# Side-chain swaps in a minibinder for a MarR-type protein

The target is an HTH marR-type domain-containing protein from Streptomycetaceae, and the sequence shown may be just one domain of it.

Target sequence: MKDPGERVGYLIWQLSQAYVQRLDQALRPLKLTQAQFSALVRLSRDGALSSAELARRCGITAQSMGTALRGLVERGLVERRAHPTHGKIVEMSVTAAGVELALRAEAAVEPCEQEALEPFQPHEQEQVRAYLRRMLGALNPQALGPADEQTHDGHE

Starting minibinder, 87 residues: MKSIEELLDFVESIDASSLEEFKEVLREVAKRLEKEITENIKDEKIREAMLKLLRDWVEIAEESDDLEKGRRIAKMFARYLRALARR

The predicted pose of the binder on its target:
Amino acid sequence: MKDPGERVGYLIWQLSQAYVQRLDQALRPLKLTQAQFSALVRLSRDGALSSAELARRCGITAQSMGTALRGLVERGLVERRAHPTHGKIVEMSVTAAGVELALRAEAAVEPCEQEALEPFQPHEQEQVRAYLRRMLGALNPQALGPADEQTHDGHE
Amino acid sequence: MKSIEELLDFVESIDASSLEEFKEVLREVAKRLEKEITENIKDEKIREAMLKLLRDWVEIAEESDDLEKGRRIAKMFARYLRALARR
């Protein structure tokens, strides 16, 4: 058996566990789970989405997303609305309160991001992001956003 | 909305050499945003939400002890304020 530190899968798993712990600590004062945080950010960026589409983009199960969304709806951070062209489809939309909490949550988790990147020079940080996006593109392309396009050109 | 968009473009590119300078520029731009939102956003619910987000941003920025973190949060704020305006 190879040294566990040589396997990319082991490194991803350990990084995920370490990062999740820090995210949970940062989000606790805001009473947000990671799933709820991800939902708020995605809805703020991407607009109204069905629960199923939101689950796919966040990389979690439909059941987990359903649980997260019920809590957000109860808190007035997300609301349900009928899809404009497919009347049986329910879309989730972030409220003004949800956007406000998303900003505070992103500010609270920002130190977690910077701690993970601290060992790297700025140009290395860009390479780390590029490599991680390439791996994610292979494993779950629906989780990728248009961040590269926006940082490149600005507007569509 | 043109003046608000111009101010948000400025927020995303605040070029300060120190944390103190960044906060001074931030306070000035926040006053201008407050005025423009108050005068130009007619929907009361959207206006109130935008003003509240602006106050939240100022509070977060005043508590910041790192210039680069302040810059990153300013970009987040601009993105979220635009999202509110589209509602």
């Amino acid at each position: 058996m190879k040294d566990p530190g040589e396997r990319v899968g082991y490194l991803i798993w350990q990084l995920s566990q370490a990062y999740v712990q820090r995210l949970d600590q940062a989000l606790r004062p805001l009473k947000l789970t990671q799933a709820q945080f991800s939902a708020l950010v995605r809805l703020s960026r991407d607009g109204a989405l069905s629960s199923a589409e939101l689950a796919r983009r966040c990389g979690i199960t439909a059941q987990s997303m359903g649980t997260a969304l019920r809590g957000l709806v109860e808190r007035g951070l997300v609301e349900r609305r009928a899809h404009p062209t497919h009347g049986k489809i329910v879309e989730m939309s972030v409220t003004a309160a949800g956007v406000e909490l998303a900003l505070r949550a992103e500010a609270a988790v920002e130190p977690c991001e910077q701690e993970a990147l601290e060992p790297f020079q700025p140009h290395e940080q860009e390479q780390v992001r590029a490599y991680l996006r390439r791996m994610l593109g292979a494993l779950n392309p629906q989780a990728l956003g248009p961040a590269d396009e926006q940082t490149h050109d600005g507007h569509e | 909305m043109k003046s608000i968009e111009e101010l948000l473009d400025f927020v995303e590119s605040i070029d300060a050499s120190s944390l103190e300078e960044f906060k001074e520029v931030l306070r000035e731009v926040a006053k201008r945003l407050e005025k423009e939102i108050t005068e130009n956003i007619k929907d009361e619910k959207i206006r109130e939400a935008m003003l509240k987000l602006l106050r939240d941003w100022v509070e977060i920025a005043e508590e910041s002890d790192d210039l680069e973190k302040g810059r990153r949060i300013a970009k987040m704020f601009a993105r979220y304020l635009r999202a509110l305006a589209r509602r």

The site is mostly helical and centers on the target's stretch from Ala96 to Gln114, with Ser44, Arg45 and Val94 nearby. The binder faces it with helices 3 and 4. All structures and binding effects here are computed, and none has been measured. Each variant is compared with the parent, the best design up to that point.

## Asp66Asn/Arg79Ile

Does Asp66Asn/Arg79Ile weaken or strengthen the binder's grip?

Result: It is predicted to strengthen it, and this variant becomes the parent.

On helix 4, Arg79 forms a salt bridge with the target's Glu106, whereas Ile79 rests against the target's Arg45. Loop residue 66 goes from no steady contact to grazing the target's Gln114. Removing positive charge near an arginine may help, but neither swap is tested alone.

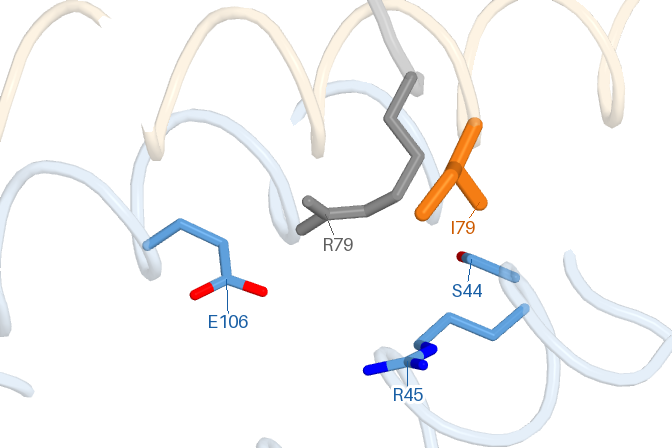
Arg79Ile beside the target's Ser44, Arg45 and Glu106, with the old side chain gray, the new one orange and target residues blue. The close-ups each come from a single predicted structure, whose polar contacts are dashed; only those that persist from model to model count as bonds in the text.

## Lys52Arg/Ile60Val

Does Lys52Arg/Ile60Val improve the fit to the target?

Result: No, predicted binding worsens sharply, and the parent stays.

Both positions lie on helix 3. Arg52 keeps the lysine's salt bridge to the target's Glu100, but Val60 loses the isoleucine's contacts with the target's Leu103, Arg104 and Ala107, and the binder shifts. Valine may be too short, though the arginine could also contribute.

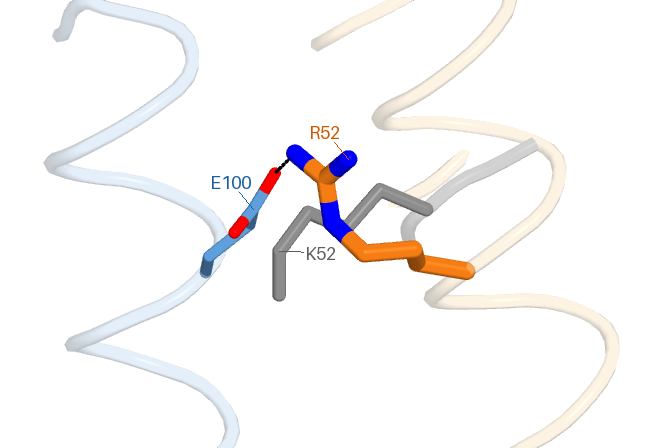
Lys52Arg with the target's Glu100.

## Tyr80Met

Does Tyr80Met make the binder less effective?

Result: Yes, it is predicted to be less effective and is not kept.

From helix 4, Tyr80 lies against the target's Ser44, Val99, Ala102, Leu103 and Glu106. Methionine keeps these neighbors except Glu106, to which the tyrosine also makes a hydrogen bond. The ring and its hydroxyl probably serve this partly polar patch better.

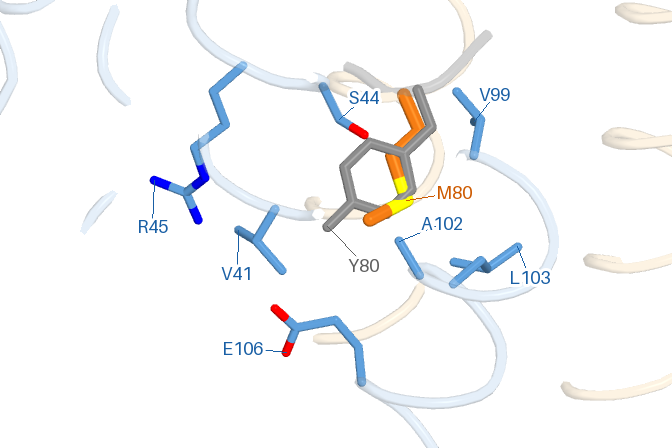
Tyr80Met among the target's Val41, Ser44, Arg45, Val99, Ala102, Leu103 and Glu106.

## Glu59Lys

Is Glu59Lys worth making?

Result: Probably not. Binding is predicted to fall, so the parent stays.

Glu59, on helix 3, pairs with the target's Arg104, while Lys59 finds no steady partner. The binder's Asp56 loses its own salt bridge to that arginine too. The charge reversal likely replaces attraction with repulsion.

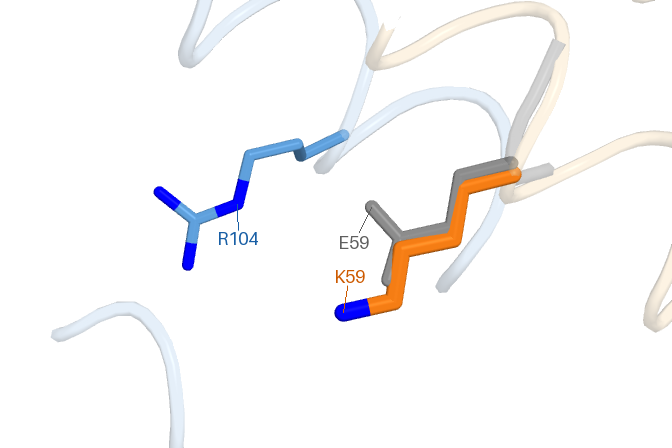
Glu59Lys with the target's Arg104.

## Phe77Trp/Arg87His

In which direction does Phe77Trp/Arg87His shift affinity?

Result: Predicted affinity drops steeply, and neither swap is kept.

On helix 4, Trp77 meets the target's Leu103 just as phenylalanine does. At the binder's tail, His87 trades a salt bridge with the target's Glu79 for a hydrogen bond to its Val94 backbone. The binder's Leu53 and Asp56 also lose some contact. The bulkier ring may disturb packing, but the two effects cannot be separated.

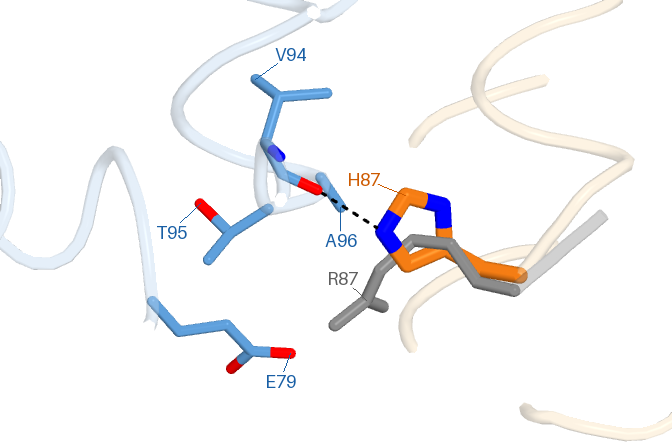
Arg87His near the target's Glu79, Val94, Thr95 and Ala96.

## Ile79Val

Would the Ile79Val variant outcompete the parent?

Result: Plausibly not. The two are predicted to be evenly matched, and Ile79 stays.

Either branched side chain reaches the target's Arg45 from helix 4, so the extra carbon of isoleucine seems to add little.

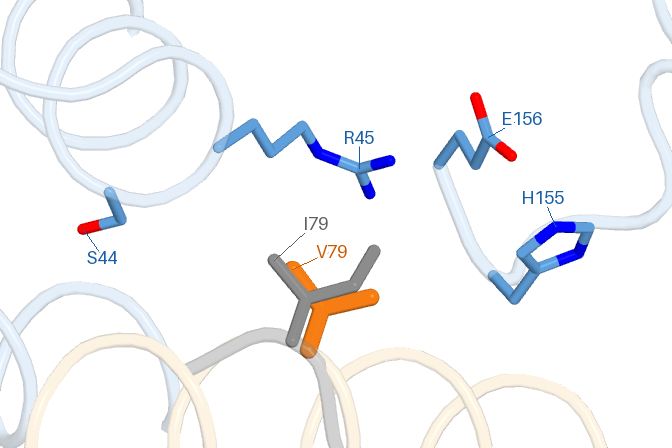
Ile79Val with the target's Ser44, Arg45, His155 and Glu156.

## Lys52Gly

Does Lys52Gly loosen or tighten the binder's hold?

Result: Neither. The predicted grip is essentially unchanged, and the parent stays.

Glycine gives up the salt bridge from helix 3 to the target's Glu100 and only brushes that residue. It also removes a positive charge near the target's Arg104, so the loss and the relief may cancel.

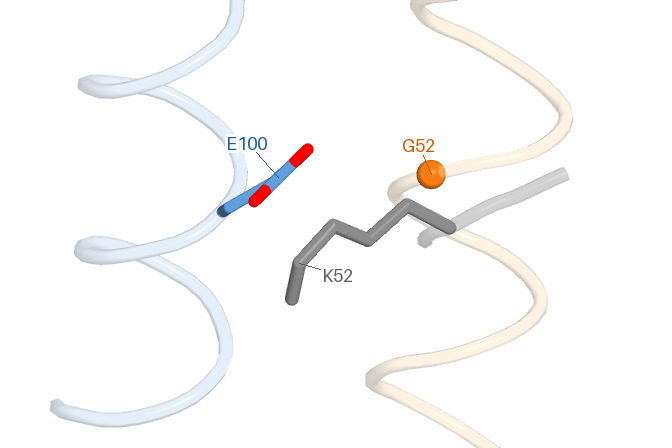
Lys52Gly with the target's Glu100.

## Lys52Leu

Does Lys52Leu make the interface more complementary?

Result: No, modelled binding worsens, and the swap is dropped.

Leucine loses the lysine's pairing with the target's Glu100 and makes no steady contact. Glycine loses that salt bridge without penalty, so the contacts do not explain the decline. An unpartnered greasy side chain may suit this charged spot poorly.

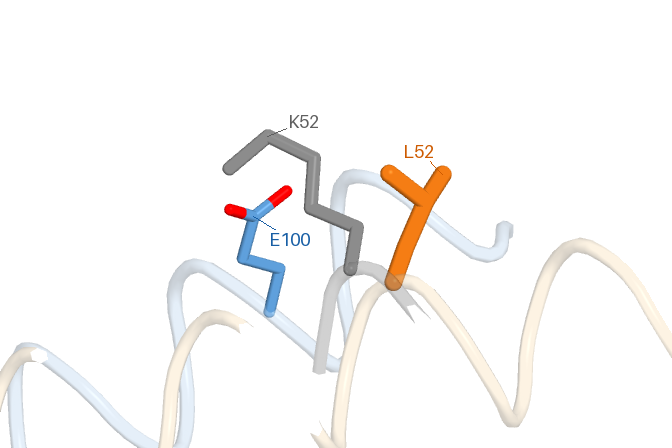
Lys52Leu with the target's Glu100.

## Asp56Val

Does Asp56Val reduce the binder's effectiveness?

Result: No, it is predicted to be more effective, and this variant becomes the parent.

On helix 3, Asp56 forms a salt bridge with the target's Arg104 but sits close to its like-charged Glu100. Valine nestles against both, and the binder's Ile73 gains contact with the target's Leu103. Nonpolar contact without repulsion apparently outweighs the lost bridge.

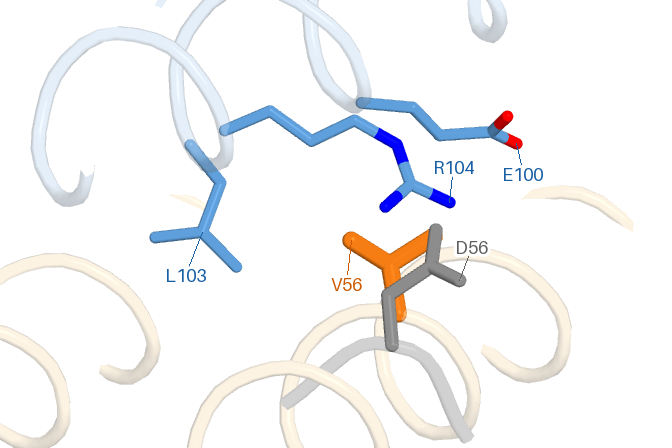
Asp56Val among the target's Glu100, Leu103 and Arg104.

## Asn66Gln/Ile73Tyr

Is there a case for Asn66Gln/Ile73Tyr?

Result: Probably not. Weaker binding is expected, so the parent stays.

In this parent, loop residue Asn66 hydrogen-bonds to the target's Gln114, which Gln66 only skims. On helix 4, Tyr73 keeps the target's Ala107 and reaches its Glu110, but loses the isoleucine's contacts with Leu103 and Glu106. The binder's Phe77 also leaves the target's Leu103. The large ring may fit badly, though it is not tested alone.

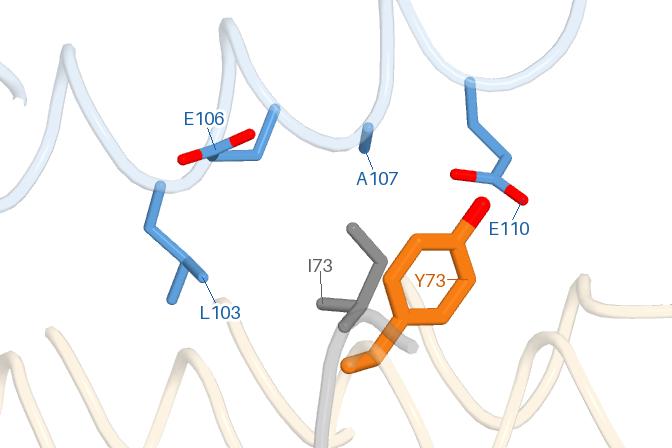
Ile73Tyr with the target's Leu103, Glu106, Ala107 and Glu110.

## Lys69Ser/Met76Ala/Arg87Gln

Which way does Lys69Ser/Met76Ala/Arg87Gln move affinity?

Result: Upward, by prediction, and this variant becomes the parent.

On helix 4, Lys69 hydrogen-bonds to the backbone of the target's Ala107, whereas Ser69 bonds to its Glu110 and Gln114. Ala76 keeps the methionine's contact with the target's Glu106, and Gln87 keeps the bond that Arg87 makes in this parent to the target's Val94 backbone. Smaller side chains may seat the helix better, but no single swap can claim the gain.

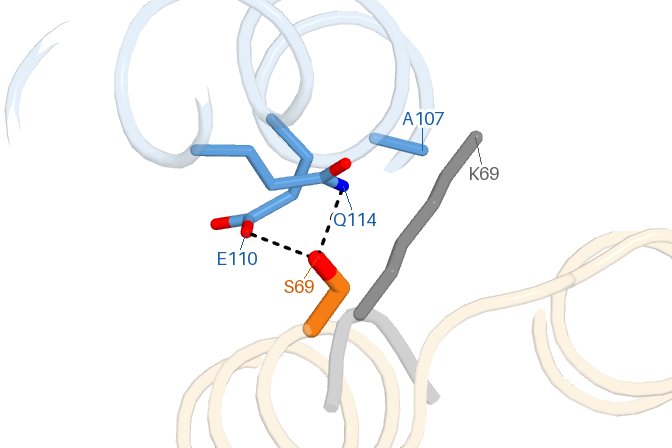
Lys69Ser with the target's Ala107, Glu110 and Gln114.

## Leu53Asn

Would the Leu53Asn variant beat the parent to the target?

Result: No, it is predicted to lose by a wide margin and is discarded.

From helix 3, Leu53 presses against the target's Val99, Glu100 and Leu103. With asparagine, no reliable bound arrangement emerges. A polar amide is probably a poor match for this largely nonpolar patch.

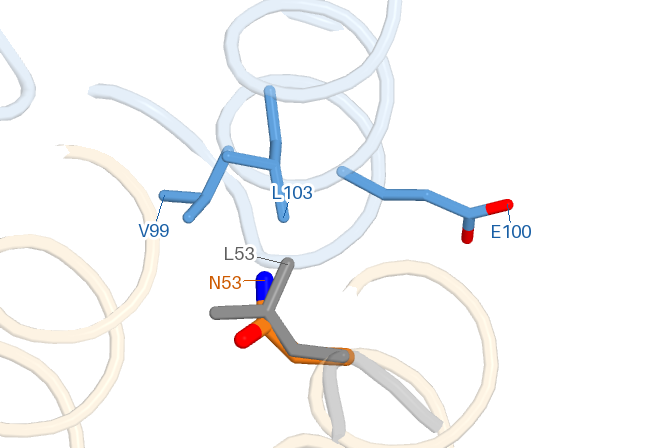
Leu53Asn laid onto the parent's pose, with the target's Val99, Glu100 and Leu103.

## Leu53Asn/Phe77Ser

Does Leu53Asn/Phe77Ser strengthen or weaken the grip?

Result: It is predicted to weaken it, and the parent stays.

Asn53 only grazes the leucine's partners, the target's Val99, Glu100 and Leu103, and Ser77 retains little of the phenylalanine's contact with Leu103. Both swaps thin the nonpolar packing, the likely cost. The contacts do not explain why the pair suffers less than Leu53Asn alone.

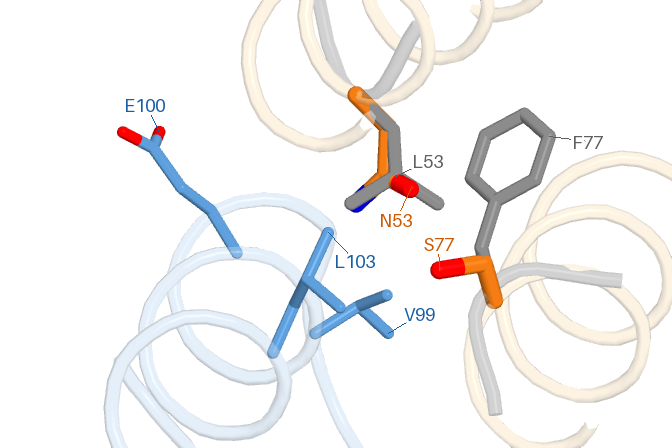
Leu53Asn/Phe77Ser with the target's Val99, Glu100 and Leu103.

## Lys52Asn/Asn66Gln

Does Lys52Asn/Asn66Gln improve complementarity with the target?

Result: No, predicted binding is about the same, and the parent stays.

Asn52 replaces the salt bridge to the target's Glu100 with a hydrogen bond. Gln66 keeps the loop's contact with the target's Gln114 and adds a hydrogen bond. Both positions seem to tolerate these amides, although opposing effects could be cancelling.

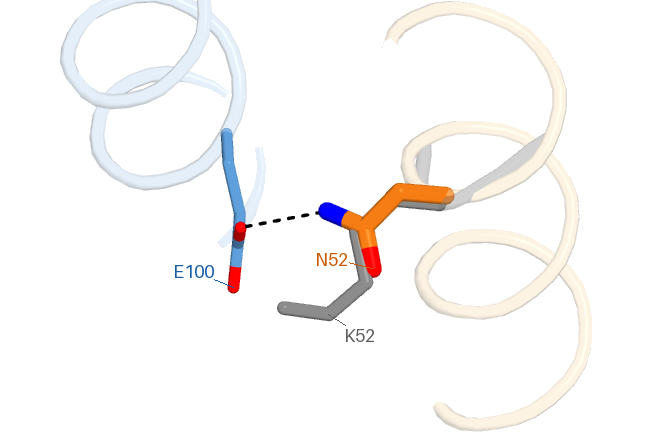
Lys52Asn with the target's Glu100.

## Leu53Asp

Does Leu53Asp leave the binder less effective?

Result: Yes, far less effective by prediction, and it is not kept.

Leucine's contacts with the target's Val99, Glu100 and Leu103 give way to a model with no dependable placement of the binder. Like asparagine, aspartate presumably suits the nonpolar patch poorly, and it would also bring negative charge near Glu100.

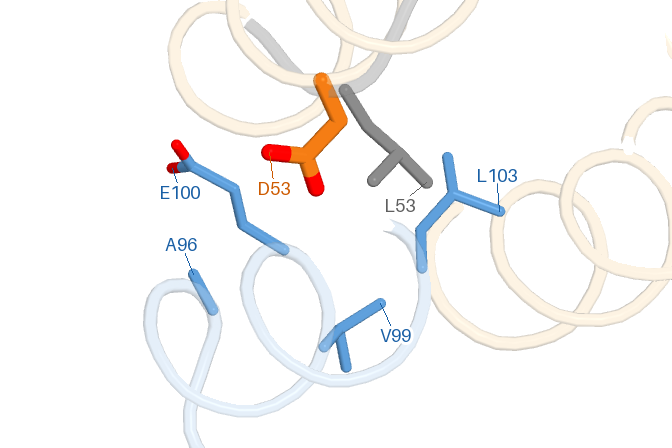
Leu53Asp laid onto the parent's pose, with the target's Ala96, Val99, Glu100 and Leu103.

## The best design

The best design carries Asp56Val/Asp66Asn/Lys69Ser/Met76Ala/Arg79Ile/Arg87Gln. It is predicted to bind far better than the starting design, with a confidently modelled interface.

Final sequence: MKSIEELLDFVESIDASSLEEFKEVLREVAKRLEKEITENIKDEKIREAMLKLLRVWVEIAEESDNLESGRRIAKAFAIYLRALARQ

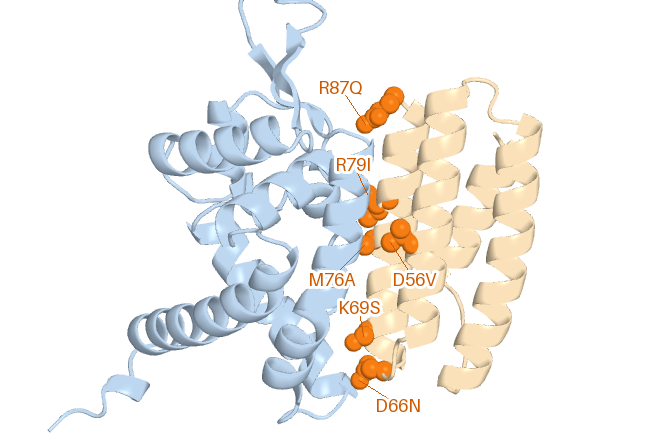
The whole final complex, target pale blue and binder pale orange, with side chains that differ from the start as orange spheres.

## What this target wants

The predictions favor a nonpolar center over the target's Val99, Leu103 and Ala107. The binder's Leu53 and Tyr80 have direct support, the tyrosine also bonding to the target's Glu106. Ile60, Ile73 and Phe77 look worth keeping, though they are changed only in pairs.

Around that center, the predictions favor binder Val56 between the target's Glu100 and Arg104, acidic Glu59 facing Arg104, and isoleucine or valine at 79 against Arg45. Asn66, Ser69, Ala76 and Gln87 belong to improved combinations, without individual credit. Salt bridges are not all needed, and binder position 52 accepts glycine as readily as lysine.

The swaps to avoid, on these predictions, put asparagine or aspartate at binder position 53, lysine at 59, leucine at 52 or methionine at 80.